Researcher: The target is a SUKH-4 family immunity protein from Micrococcaceae.

Target sequence: MNDDQIAEGLAPLVPIGLEDIPLDGNWLEPPFNNDESGRAVIFNDGDFQFVAVNRSTGAVYCVCEDDESLMASSLAQLVDIATVWGAIDRDSVGPEDDDADFAKVAIDFEQRLKKIDPAAARPNEFWSLYAEELSNSS

Starting minibinder: LWRLMAEEAREMRREARRRGVRTDEEFRALFREMRDEFVAEALAQGEPDPTRLRRLFMLVKRPLRREILQ

In silico complex, binder last:
Amino acid sequence: MNDDQIAEGLAPLVPIGLEDIPLDGNWLEPPFNNDESGRAVIFNDGDFQFVAVNRSTGAVYCVCEDDESLMASSLAQLVDIATVWGAIDRDSVGPEDDDADFAKVAIDFEQRLKKIDPAAARPNEFWSLYAEELSNSS
Amino acid sequence: LWRLMAEEAREMRREARRRGVRTDEEFRALFREMRDEFVAEALAQGEPDPTRLRRLFMLVKRPLRREILQ
Repeated sequence: MNDDQIAEGLAPLVPIGLEDIPLDGNWLEPPFNNDESGRAVIFNDGDFQFVAVNRSTGAVYCVCEDDESLMASSLAQLVDIATVWGAIDRDSVGPEDDDADFAKVAIDFEQRLKKIDPAAARPNEFWSLYAEELSNSS
Repeated sequence: LWRLMAEEAREMRREARRRGVRTDEEFRALFREMRDEFVAEALAQGEPDPTRLRRLFMLVKRPLRREILQ
């Protein structure tokens, strides 16, 4: 995948959908720099973490120091997951909503995640950690 | 969330107020310090996967930054 193909894959999340992805930093624009493996860096949070797209497979990874987790097997799947997550975040209204059933929200999100991208739903991948966080917030 | 993560977030908010954190650079420095201390304590208590804890701690960075630097 070249930079134009990557930008096209992310286009459904621009302008506001990228904020639905729960990362703190800067979403980058082409031309993308490469990481040490030749993956396109599309997000940067200094020396804490970055997001990289495998140019051969289209898989998207969140790299935190020397560890990484799968965000999505493709840009299209990332778009679908982020859209689902964004809908949940808006409906949950944050920590002030005492009526929210975060365990049910976590189960629903995990089921939808598995349907969109089974690989991304494996234990210890990017979104699975968020689902675990929601299920344990009660 | 994990109870330890909630306690660490509250402590970080208190420390940020105590130090008068105002800038993103100051926040990032404090956040790194608190994360590394959290992981070090967990390792001392026998936690087998410090890398997973580091990733879990990253989940609270954005809401904390927004709250502290607002």

Modeller: All structures and binding effects here are computed, not measured.

Researcher: The first trial changes binder arginine 18 to glutamate and methionine 58 to arginine. Arg18, in helix 1, has no lasting contact; Met58, in helix 3, rests against target Phe48 and Gln49. Is the variant predicted to bind more strongly?

Modeller: No, far more weakly. No reliable pose emerges, perhaps because a charge beside the target's Phe48 ring is costly.

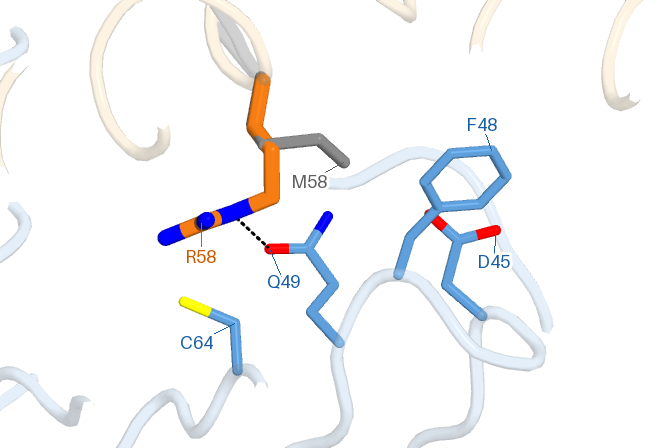
Methionine 58 (gray) to arginine (orange), with target Phe48 and Gln49 (blue). Each close-up shows one of several predicted models, with close polar atoms joined by dashes; the text counts only contacts that most of the models share.

Researcher: In helix 2, arginine 28 goes to valine and arginine 35 to asparagine. Both touch target Phe48, pairing with Asp45 and Glu65 respectively. Does this bind more tightly than the start?

Modeller: Yes, in the prediction, and both edits carry forward. Val28 lies against Phe48, Asn35 loses contact, and binder Met5 reaches target Glu133. A compact hydrophobic side chain may suit the ring, though neither edit is isolated.

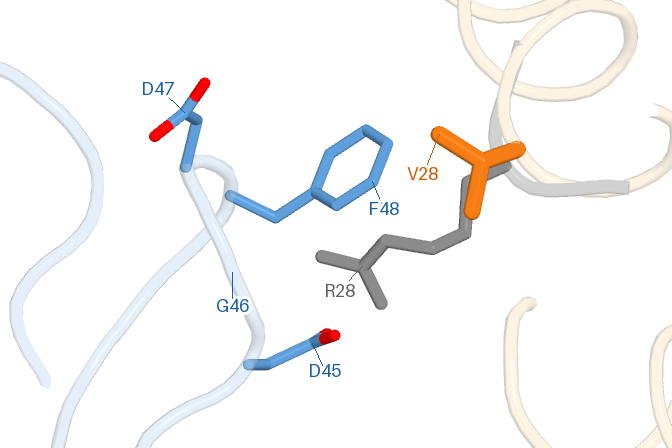
Arginine 28 to valine, near target Asp45 and Phe48.

Researcher: Valine 28, on target Phe48, goes to isoleucine, and helix 3's arginine 54, paired with target Glu65, to glutamate. True or false: compared with the best design so far, binding changes very little.

Modeller: False; predicted binding deteriorates sharply. The pose shifts, with Ile28 still on Phe48. Glu54 sits near Glu65, where like charges probably repel.

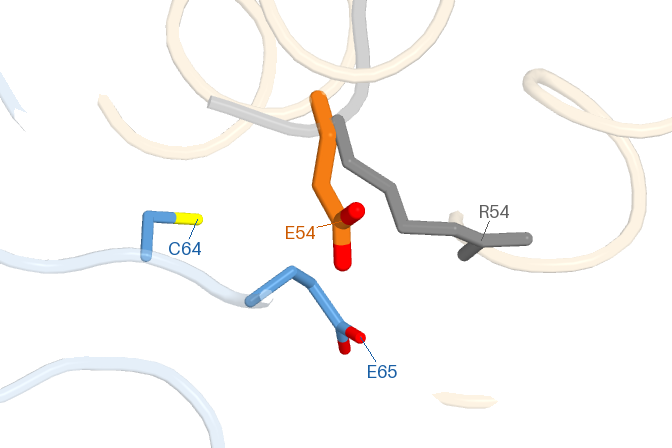
Arginine 54 to glutamate, beside target Cys64 and Glu65.

Researcher: Take phenylalanine 27 to isoleucine, threonine 51 to aspartate and arginine 65 to glycine. Phe27 grazes target Asp24, Arg65 pairs with it, and Thr51 brushes target Glu65, Asp66 and Asp67. Tell me plainly whether this helps or harms.

Modeller: It greatly harms predicted binding. Placement becomes uncertain, plausibly because an acid faces acids while glycine removes a salt bridge and loosens helix 3.

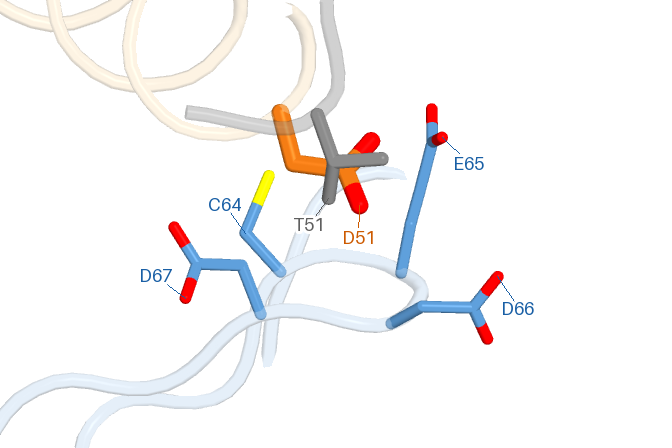
Threonine 51 to aspartate, overlaid on the earlier pose, near target Glu65, Asp66 and Asp67.

Researcher: Phenylalanine 27, grazing target Asp24, goes to methionine, and helix 3's arginine 62 to lysine. Arg62 hydrogen-bonds to the target backbone at Glu19, Ile21 and Leu23. Does this do anything to binding?

Modeller: Yes, it severely weakens modelled binding, leaving no dependable pose. Lysine keeps the charge but probably cannot match arginine's spread of hydrogen bonds.

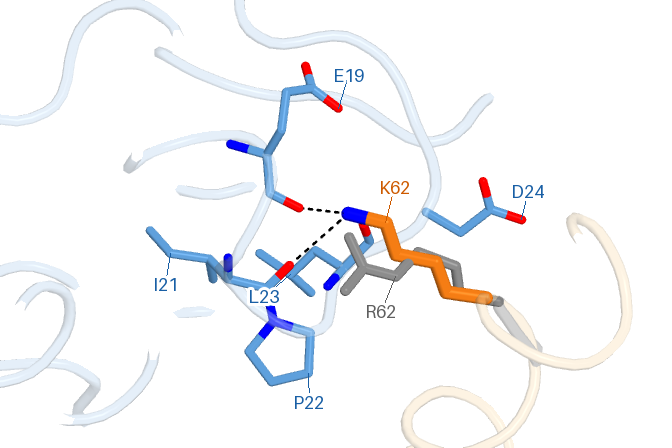
Arginine 62 to lysine, near target Glu19, Ile21 and Leu23.

Researcher: Arginine 32 goes to leucine and lysine 61 to arginine. Both touch target Phe48; the first pairs with Asp47, the second with Asp24 and Asp45. Is binding predicted to be stronger?

Modeller: No, much weaker, with the pose unresolved. Losing the Asp47 pairing may matter, as may arginine's bulkier tip.

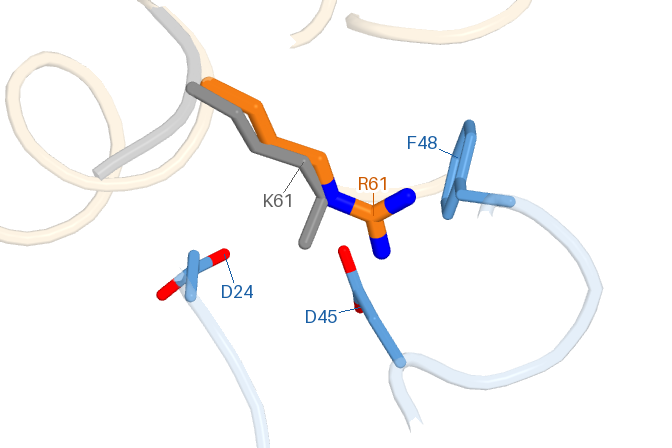
Lysine 61 to arginine, overlaid on the earlier pose, near target Asp24, Asp45 and Phe48.

Researcher: Arginine 3 goes to glutamate, glutamate 26 to glutamine, and asparagine 35 back to arginine. None currently holds onto the target. Does this bind more tightly?

Modeller: Yes, as computed, and all three carry forward. Arg35 again touches target Phe48 and pairs with Glu65, which binder Arg54 releases. Since Glu3 and Gln26 stay off the interface, arginine is the likeliest contributor, though it is not isolated.

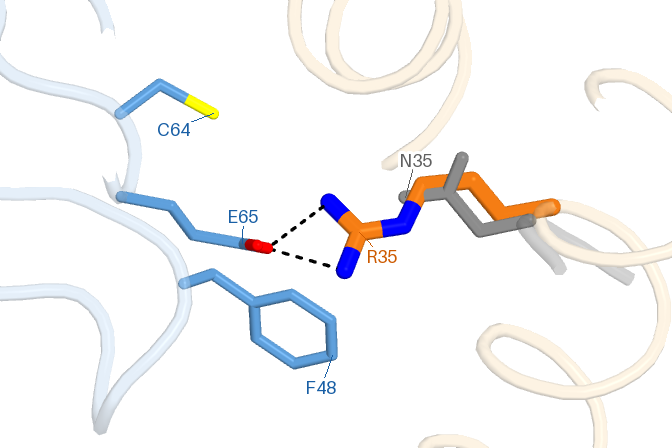
Asparagine 35 to arginine, with target Phe48 and Glu65.

Researcher: In helix 2, aspartate 36 goes to alanine and leucine 43 to arginine, both outside the interface. True or false: binding changes very little.

Modeller: True, in the prediction. Neither new residue engages the target, which probably explains it. Neither is kept.

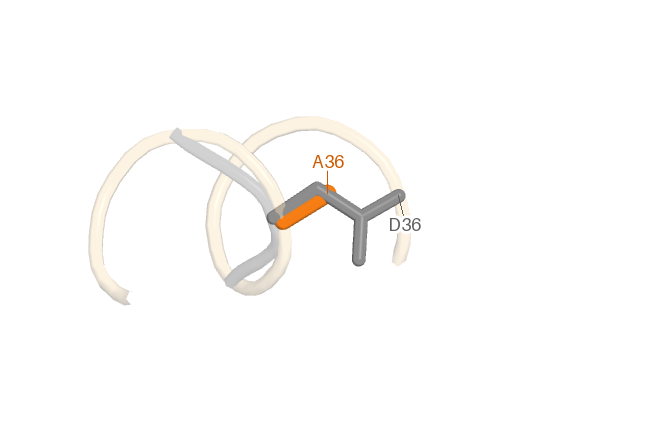
Aspartate 36 to alanine, with no target residue nearby.

Researcher: Take phenylalanine 31 to lysine, leucine 59 to histidine and arginine 66 to leucine. Phe31 meets target Phe48, Leu59 lies against target Leu129, Tyr130 and Glu133, and Arg66 pairs with target Glu19. Does this help or harm?

Modeller: It badly harms expected binding. No credible pose remains, plausibly because two hydrophobic contacts turn polar and a salt bridge disappears.

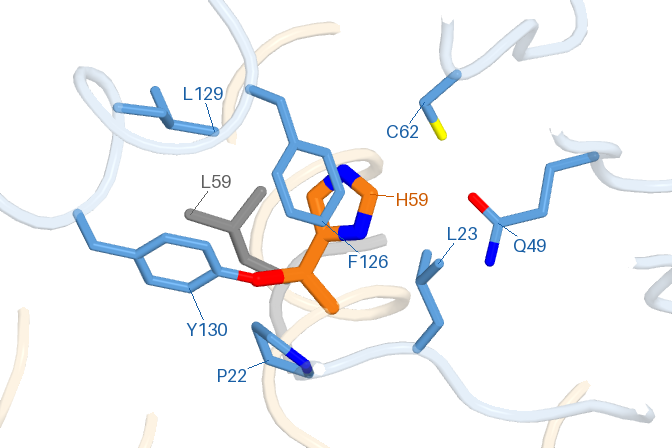
Leucine 59 to histidine, near target Leu129 and Tyr130.

Researcher: Glutamate 8, outside the interface, goes to glutamine, and lysine 61, paired with target Asp24 and Asp45, to tyrosine. Does this affect binding at all?

Modeller: Not really; it is predicted to be neutral and is not kept. Tyr61 hydrogen-bonds to Asp45 and rests on target Phe48, perhaps offsetting the lost salt bridges.

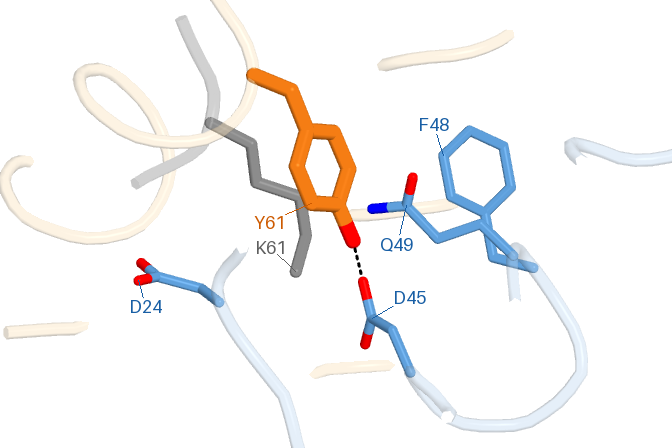
Lysine 61 to tyrosine, with target Asp24, Asp45 and Phe48.

Researcher: Take valine 28 to histidine, arginine 32 to tyrosine and arginine 55 to tyrosine. The first two touch target Phe48, with Arg32 also bridging to Asp47. Arg55 pairs with target Asp67 and hydrogen-bonds to Ser69 and the Asn124 backbone. Is stronger binding predicted?

Modeller: No, far weaker, and the binder cannot be placed reliably. The rings probably cannot replace the arginines' charged contacts.

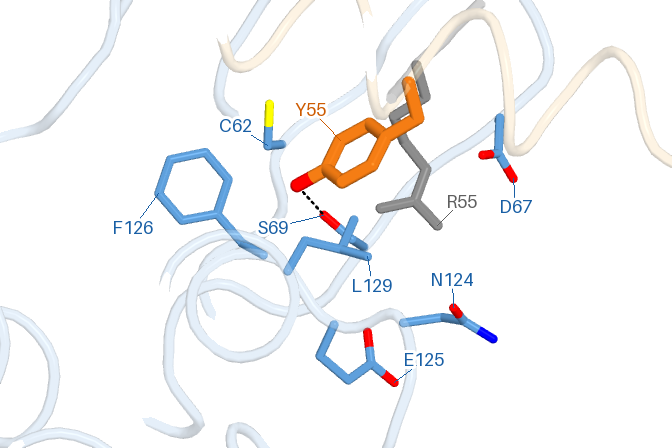
Arginine 55 to tyrosine, near target Asp67, Ser69 and Asn124.

Researcher: Helix 1's tryptophan 2, against target Glu132, Glu133 and Asn136, goes to arginine. So does methionine 58, on target Phe48 and Gln49. Does this bind more tightly than the best design so far?

Modeller: No, much less tightly in the prediction. Arg2 only hydrogen-bonds to the Asn136 backbone, while Arg58 touches target Phe48 and Cys64 and pairs with Asp67. These bonds apparently do not repay the lost nonpolar packing.

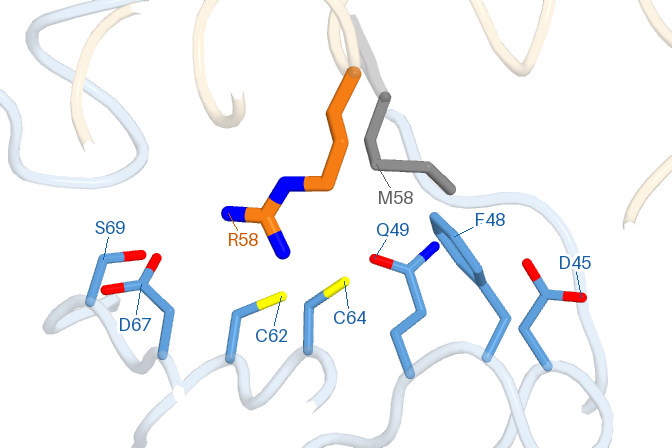
Methionine 58 to arginine, with target Phe48, Cys64 and Asp67.

Researcher: Leucine 43, off the interface, goes to arginine, and lysine 61, bridging target Asp24 and Asp45, to tyrosine. True or false: binding barely changes.

Modeller: True, as modelled, and neither edit is kept. Tyr61 again meets target Asp45 and Phe48, suggesting an even trade.

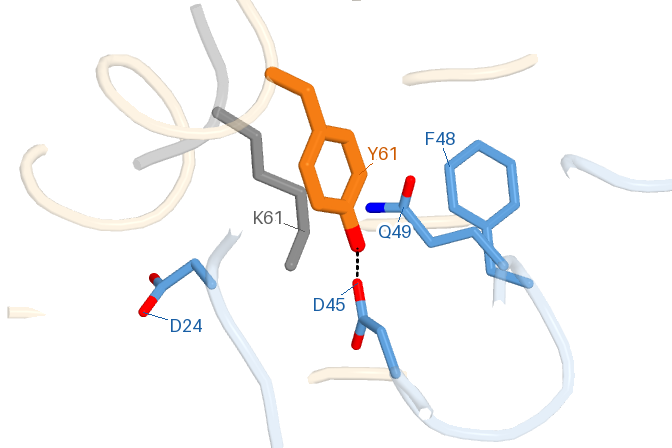
Lysine 61 to tyrosine, beside target Asp45 and Phe48.

Researcher: Tryptophan 2, on target Glu132, Glu133 and Asn136, goes to tyrosine. Arginine 62, bonded to the target backbone at Glu19 and Ile21, goes to isoleucine. Plainly, does this help or harm?

Modeller: It harms predicted binding greatly. Tyr2 keeps its neighbours and adds a hydrogen bond to Glu132. Ile62 still touches target Pro22, Leu23 and Asp24, but loses the backbone bonds, the likelier cost.

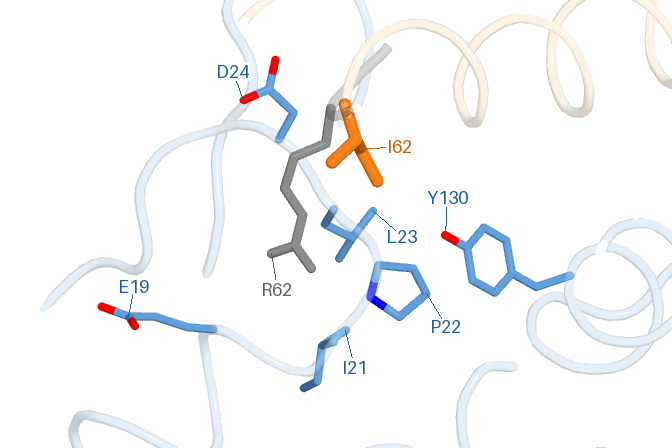
Arginine 62 to isoleucine, along target Ile21, Pro22, Leu23 and Asp24.

Researcher: Take leucine 59 to alanine, arginine 62 to lysine and arginine 65 to lysine. On the target, these meet the Leu129 patch, the Glu19 and Ile21 backbone, and Asp24, respectively. Does this do anything?

Modeller: Yes, computed binding weakens sharply. Both lysines keep those polar contacts, but Ala59 no longer reaches Leu129. Lost hydrophobic packing may be responsible, though the lysines may also hold less well.

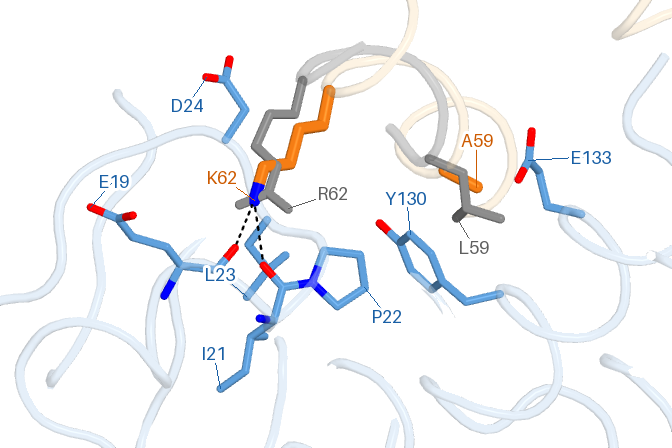
Arginine 62 to lysine and leucine 59 to alanine, with target Glu19, Ile21 and Tyr130.

Researcher: Arginine 54, now just brushing target Cys64 and Glu65, goes to glutamate, and arginine 65, paired with target Asp24, to leucine. Is this predicted to bind more strongly?

Modeller: No, far more weakly, without a trustworthy pose. Removing two positive charges and adding an acid probably suits this acidic surface poorly.

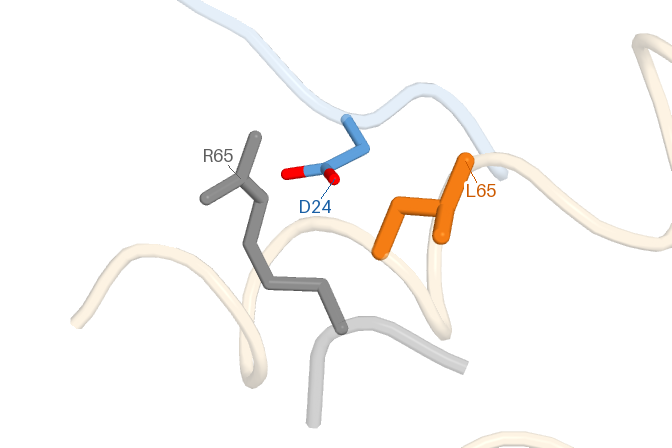
Arginine 65 to leucine, near target Asp24.

Researcher: Lysine 61, paired with target Asp24 and Asp45, goes to asparagine, and arginine 62, on the target backbone, to tryptophan. Does this bind more tightly?

Modeller: No, modelled binding is much weaker. The pose shifts, Asn61 loses contact, and Trp62 moves to target Asp45 and Phe48. Giving up the backbone anchor is a likely cause.

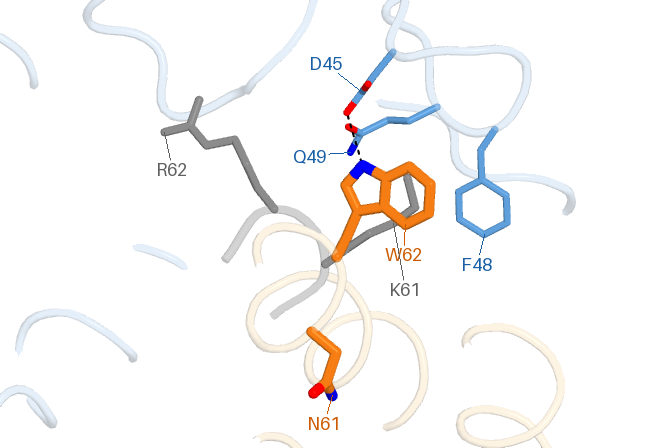
Arginine 62 to tryptophan and lysine 61 to asparagine, with the old binder overlaid on the new pose, near target Asp45 and Phe48.

Researcher: Which design is best overall?

Modeller: The seventh trial's, predicted to bind far better than the start. It carries arginine 3 to glutamate, glutamate 26 to glutamine and arginine 28 to valine.

Final sequence: LWELMAEEAREMRREARRRGVRTDEQFVALFREMRDEFVAEALAQGEPDPTRLRRLFMLVKRPLRREILQ

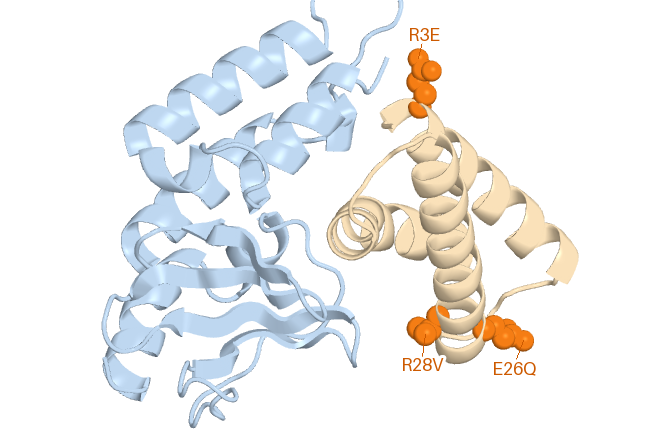
The final complex, target pale blue and binder pale orange, with changed side chains as orange spheres.

Researcher: What does this target want from a binder?

Modeller: The predictions favor hydrophobic contacts ringed by positive charge, although grouped edits leave individual roles inferred. Binder Val28, Phe31 and Met58 cover target Phe48, binder Leu56 and Leu59 cover target Leu129, and binder Trp2 lies along that same target helix. Binder arginines 32, 35, 55, 65 and 66 pair with target acids, while Arg62 grips the target backbone. Binder position 61 accepts lysine or tyrosine. The predictions argue against acids at binder positions 51 and 54, charges at 31 and 58, a small or polar residue at 59, and replacing Arg62, even with lysine.